# Side-chain swaps in a minibinder against an archaeal dUTPase

The target is the probable deoxyuridine 5'-triphosphate nucleotidohydrolase of Methanothermobacter thermautotrophicus.

Target sequence: MMIGEQLLKKLFPDFEELVQPAGIDLRVDKVYRQMGPGSLIDDEKNLPPLEMLEPPIYRLEPGKAYLASVDRMIEIPEGYAMLYLPRSTLLRSFVSVQTAVGDPGFRGTLQFLLHNHGEYEYTLKRGERIVQAVVFPVEGSGKYSGSYQE

Starting minibinder: NNEEERERQAFETYMQGLLQLADQIESGQMSPDERLTVKIALAAFELLVEYVREYPSPELRARLQRLLDRLLRAFAGNPAARERLRRIAQ

Predicted starting complex, target first:
């Protein structure tokens, strides 16, 4: 049984206007370029320093990668997981979006790696839909109920 | 009618999601042994099977079979996941 838009609106109330039949659309907010090295040595992480690009029109240079944040925090309820589908217009524009799965219980601001594989600049406006988070009920260590009686 | 169209859109979205997942496993971007990855594949595939059972057609059955073949290939290194996918398809 598909989850349905009404359940999705209840599960993700901050995304009500972005609900689709199988998930929620995600809008880009900030875009960052890398300003220095990072490292991971013996499980000790050092993230690269970042510089925010000037909104509202982001210009992604050929061959460069960027970190993009979503415009609002998300909570993935227990019993649900996500896959992220990049919008096809990005792929057709030689821009890839690196995605991972969304874990049950995650709370935070989603970020995605964007990479312009093309030979020309790609322009992206703040607020554009760039990814759909596809929502799945999952059976984990706990039982999936399907109930949202609140 | 609008409800049926929304279910069709959800079916297509889940189909795209599983095809992307299979691509990511085959390219080495995701592990076929990762528990959450397996759970997502099984859960999404089961929803697609349920849809095709509710709206049966030769075309949808063929698409579901091609997806199953694709998932079995992506999970070649995980016999347990392959067996569970086959059971869901029955």
């Amino acid at each position: 049984m598909m989850i349905g838009e009404q359940l999705l609106k209840k599960l993700f109330p901050d995304f009500e206007e972005l609900v689709q039949p199988a998930g929620i659309d995600l809008r880009v907010d900030k875009v960052y370029r890398q300003m220095g090295p990072g490292s991971l040595i013996d499980d000790e992480k050092n993230l690269p320093p970042l510089e925010m690009l000037e909104p509202p029109i982001y210009r992604l240079e050929p061959g460069k990668a960027y970190l993009a944040s979503v415009d609002r925090m998300i909570e993935i309820p227990e019993g649900y997981a996500m896959l992220y589908l990049p919008r096809s217009t990005l792929l057709r524009s030689f821009v890839s979006v690196q995605t991972a799965v969304g874990d049950p219980g995650f709370r935070g601001t989603l970020q995605f790696l964007l990479h312009n594989h093309g030979e020309y600049e790609y322009t992206l406006k703040r607020g554009e839909r760039i990814v759909q988070a596809v929502v799945f009920p999952v059976e984990g260590s706990g039982k999936y109920s399907g109930s949202y009686q609140e | 009618n609008n409800e049926e169209e929304r279910e069709r859109q959800a079916f297509e979205t889940y189909m795209q999601g599983l095809l992307q997942l299979a691509d990511q496993i085959e390219s080495g971007q995701m592990s076929p042994d990762e528990r959450l990855t397996v759970k997502i594949a099984l859960a999404a595939f089961e929803l697609l099977v349920e849809y095709v059972r509710e709206y049966p057609s030769p075309e949808l059955r063929a698409r579901l079979q091609r997806l199953l073949d694709r998932l079995l290939r992506a999970f070649a290194g995980n016999p347990a996941a392959r067996e569970r996918l086959r059971r869901i398809a029955q």

All structures and outcomes here are computed predictions, untested by experiment.

## 1. R6E

The binder's R6, in helix 1, forms a salt bridge with target E5. What happens if its charge is reversed?

The mutant is predicted to destabilize the complex, so the starting design remains the incumbent, the best so far. E6 lies against target G4, E5 and P21 and hydrogen-bonds to the E5 backbone, but it brings two negative charges together. Their repulsion is the likely cost.

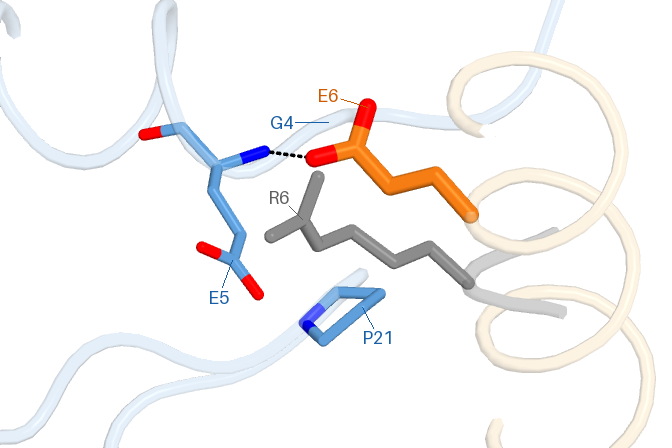
R6E beside target G4, E5 and P21, with the old side chain gray, the new one orange and target residues blue. In every panel, a dashed line is a polar contact in that particular model; the text follows the consensus of the predictions, so the two can differ.

## 2. L19H

L19 is also in binder helix 1, but has no lasting contact with the target. Does a more polar histidine matter here?

The prediction hardly moves, and the incumbent stays. H19 does not engage the target either, which probably explains the indifference.

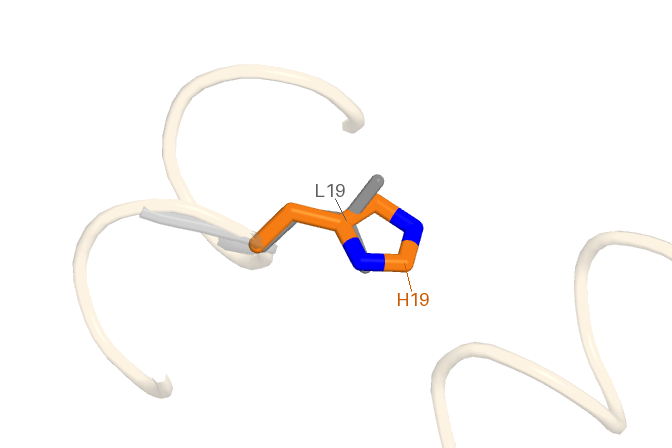
L19H, with no target residue near enough to be drawn.

## 3. G17A

Binder G17, in helix 1, only grazes target L83 and L85. How much difference can one methyl group make?

This mutant comes out far ahead in the prediction and becomes the incumbent. A17 nestles against target L83, L85 and V134, apparently filling a hydrophobic gap. Alanine also favors a helix more than glycine does, which may add to the gain.

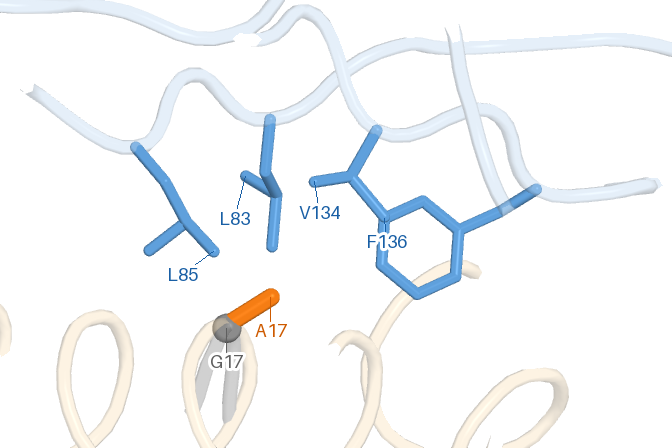
G17A with target L83, L85, V134 and F136.

## 4. A43S

In binder helix 2, A43 just brushes target P137. What does adding a hydroxyl do?

It is predicted to stabilize the complex, and S43 joins A17 in the incumbent. The serine hydrogen-bonds to the backbone of target P137, which an alanine side chain cannot do. That bond plausibly outweighs the one lost between binder E50 and the backbone of target M1.

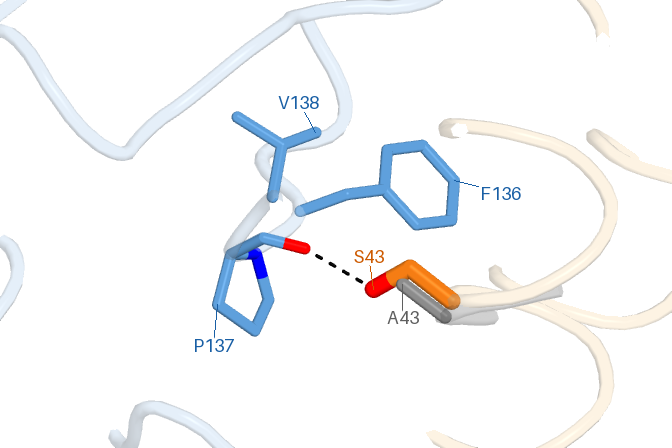
A43S with target F136, P137 and V138.

## 5. E7D + K39Q + E54K + L60D

Binder K39 skims target E139, while binder E7, E54 and L60 have no regular partner on the target. What comes of altering the charge at all four?

The result is about even, and none is kept. Q39 meets target K143 and Y144, bonding to the K143 backbone. D7 reaches target M1, K54 grazes it, and D60 stays clear. These new contacts may be worth little, or the swaps may offset one another.

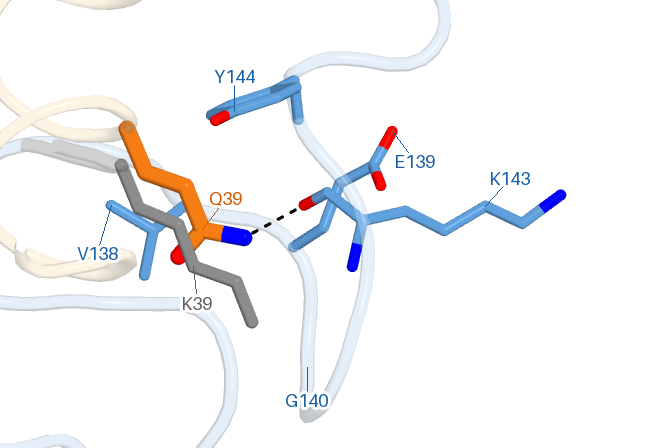
K39Q with target V138, E139, G140, K143 and Y144.

## 6. T13V

Binder T13 rests on target A22 and V134. Does this nonpolar patch care whether threonine's hydroxyl becomes a methyl?

The two versions finish roughly level, so T13 remains. V13 touches the same pair, suggesting that the shared branched shape matters more than the hydroxyl.

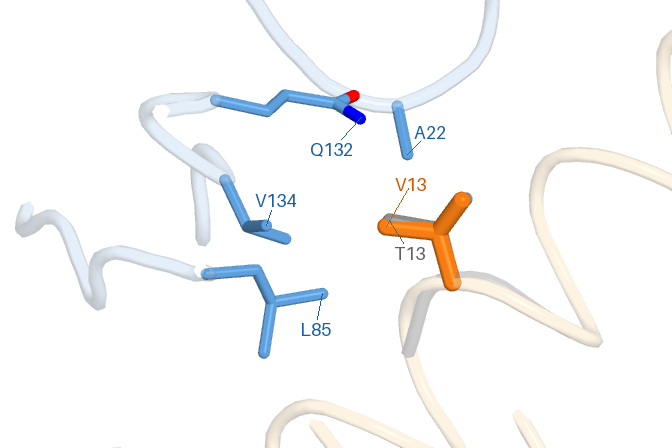
T13V with target A22, L85, Q132 and V134.

## 7. Q16M

Q16 of binder helix 1 leans on target L85. How does a greasier methionine fare there?

It makes no appreciable difference and is dropped. M16 also leans on L85, and glutamine's methylene groups may already supply the packing available.

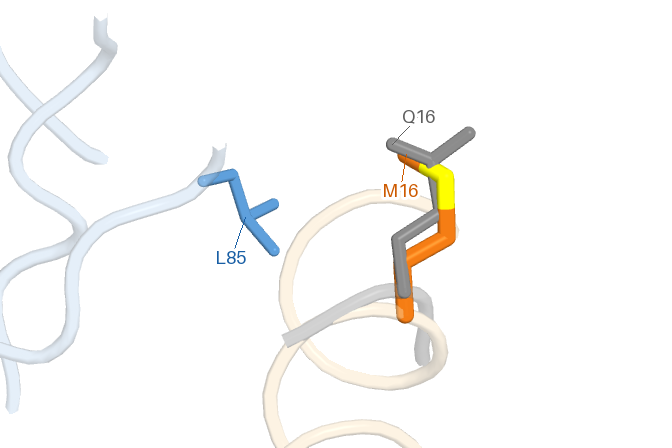
Q16M next to target L85.

## 8. E50M

Binder E50, in helix 2, sits against target M1. What if it too becomes a methionine?

Predicted stability is essentially unchanged, and the incumbent holds. M50 makes only glancing contact with target M1, so the added hydrophobicity seems to go unused at the tip of the target chain.

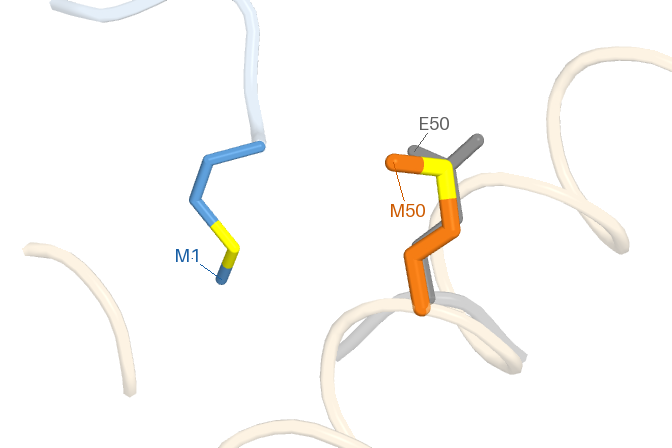
E50M next to target M1.

## 9. M30E + L36I + K39Q + S43A

The binder's loop residue M30 covers target A100 and V101, and its L36 covers target V101, D103 and P104. Binder K39 brushes target E139, and S43 bonds to the target's P137 backbone. Where does changing all four lead?

The mutant comes out behind in the prediction and is discarded. E30 scarcely reaches target T99, A100 and V101, and A43 gives up the backbone bond. I36 contacts target A81, V101 and P104, while Q39 bonds to target E139 and the E150 backbone. A charge at a nonpolar patch and the missing hydroxyl are both plausible causes, though only position 43 has been compared on its own.

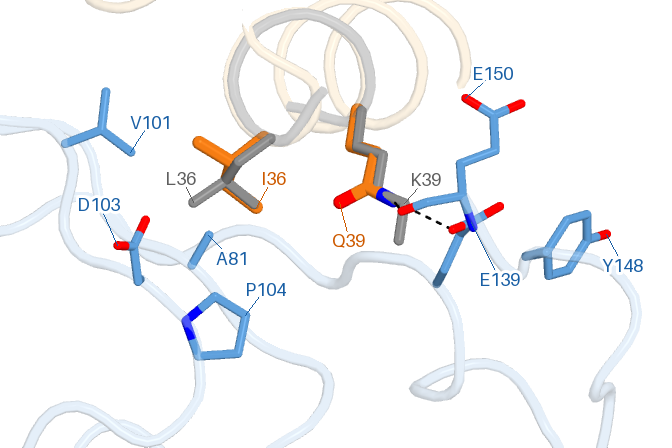
L36I + K39Q with target A81, V101, D103, P104, E139, Y148 and E150.

## 10. R6L + A10W + I40L + E50W

Binder R6 pairs with target E5, and A10 fits against target M2, P21 and A22. In binder helix 2, I40 touches target A81, L83 and V101, and E50 touches target M1. How does the interface respond to two leucines and two tryptophans?

Together they are predicted to destabilize the complex, leaving the incumbent in place. L6 loses the salt bridge, L40 trades target A81 for F136, and W50 spans target M1 and M2. W10 keeps alanine's partners and bonds to the target's I3 backbone, but binder Y14 and Y51 lose target M2, and binder Q9 loses target P21. The large rings may crowd their neighbors, although no single swap can be blamed.

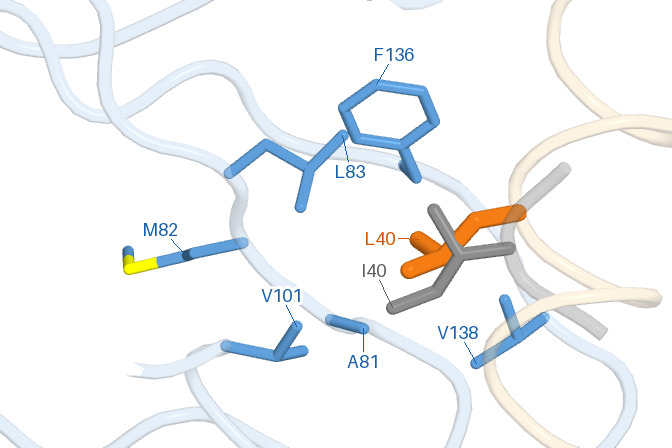
I40L with target A81, M82, L83, V101, F136 and V138.

## 11. E3R + L18M + K39Q + A80R

Binder E3, L18 and A80 lack persistent target contacts, and K39 only grazes target E139. What does this combination bring?

It comes out slightly ahead in the prediction, and all four swaps enter the incumbent. M18 reaches target F136, and Q39 lies against target V138 while hydrogen-bonding to E139. R3 brushes target M1, R80 stays off the interface, and binder E50 regains its bond to the M1 backbone. The extra packing may help, but the credit belongs to the group: K39Q also appears in mutants 5 and 9, which bring no gain.

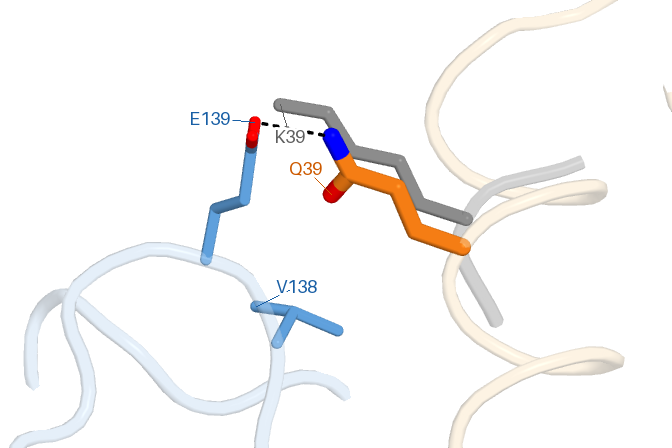
K39Q with target V138 and E139.

## 12. R6Y

Binder R6 still makes its salt bridge to target E5. What follows if an uncharged aromatic ring takes over?

The outcome is close to a tie, and arginine stays. Y6 rests on target G4, E5 and P21 and bonds to the backbone of target I3 and E5. Either these contacts compensate, or the salt bridge contributes little.

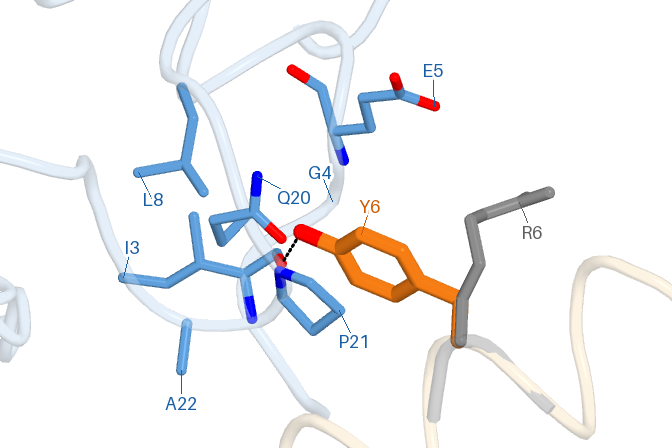
R6Y with nearby target residues, including I3, G4, E5 and P21.

## 13. R6A

And if binder R6, the partner of target E5, is cut back to alanine?

The prediction is about the same, so the incumbent is retained. A6 touches only target P21, and its neighbors rearrange around target M1 and M2. Since a methyl group offers neither charge nor hydrogen bonds, the salt bridge looks dispensable.

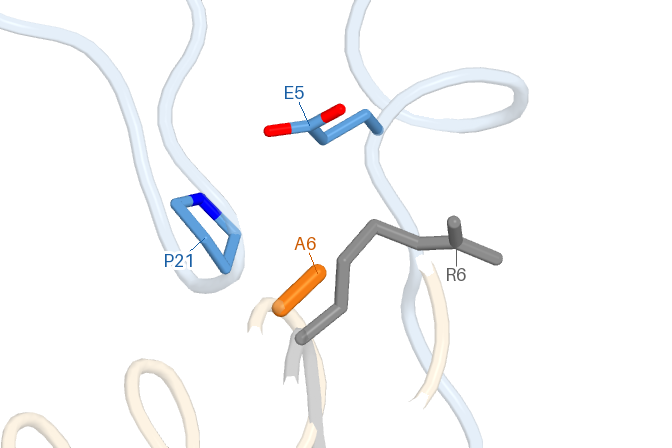
R6A with target E5 and P21.

## 14. L19N + M30F + S43T + L60D

Binder M30 lies over target A100 and V101, and S43 bonds to the target's P137 backbone. Binder L19 and L60 have no steady partners on the target. How do these four swaps add up?

They leave predicted stability much as it was and are not adopted. F30 covers the same two residues, T43 keeps the backbone bond while pressing on P137, and N19 and D60 stay out of contact. Unlike mutant 9, this one preserves a hydrophobic group at 30 and a hydroxyl at 43, which may be why it is tolerated.

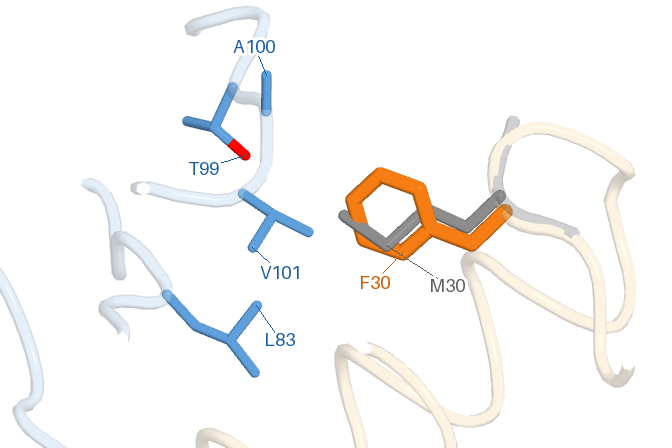
M30F with target L83, T99, A100 and V101.

## 15. R6N

What if a short, neutral amide replaces binder R6 and its salt bridge to target E5?

Neither design has a clear edge, and the incumbent stands. N6 settles against target P21. Among single swaps here, only glutamate is predicted to hurt, albeit in an earlier incumbent, which points to repulsion more than to the missing bridge.

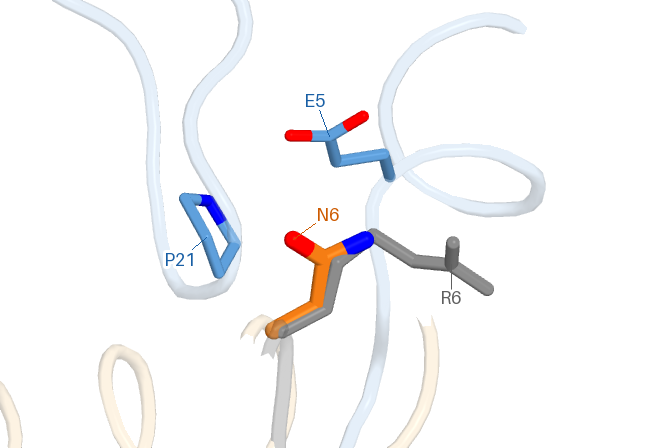
R6N with target E5 and P21.

## What does this target want from a binder?

The best design carries E3R + G17A + L18M + K39Q + A43S + A80R. It comes out far ahead of the start in the prediction, with a confidently modelled interface.

Final sequence: NNREERERQAFETYMQAMLQLADQIESGQMSPDERLTVQIALSAFELLVEYVREYPSPELRARLQRLLDRLLRAFAGNPRARERLRRIAQ

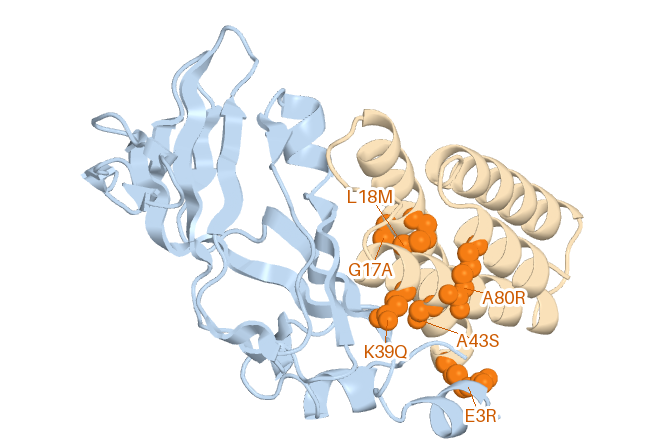
The final complex, with the target pale blue, the binder pale orange and side chains that differ from the start as orange spheres.

The predictions favor close nonpolar packing over target L83, L85, V134 and F136. Alanine in place of glycine at binder position 17 gives the largest gain. Binder T13, Y14, M18, L21, I40 and A44 share that surface, while M30 and L36 extend the cover to target V101. Several of these are never varied, so their importance is inferred from contacts alone.

Around this core, the models favor hydrogen bonds to the target's backbone, most clearly from a small hydroxyl side chain at binder position 43 to P137. Binder Y14 and Q20 make such bonds to target V135 and Y84. M18 and Q39 are supported only as part of a slightly better group, and extra hydrophobicity at binder positions 13, 16 or 50 brings no predicted benefit.

Binder position 6 accepts positive or neutral side chains of varied size, but the predictions disfavor an acid there, beside target E5. More tentatively, since the evidence comes from combined swaps, they argue against a negative charge at binder position 30 and bulky rings at 10 and 50.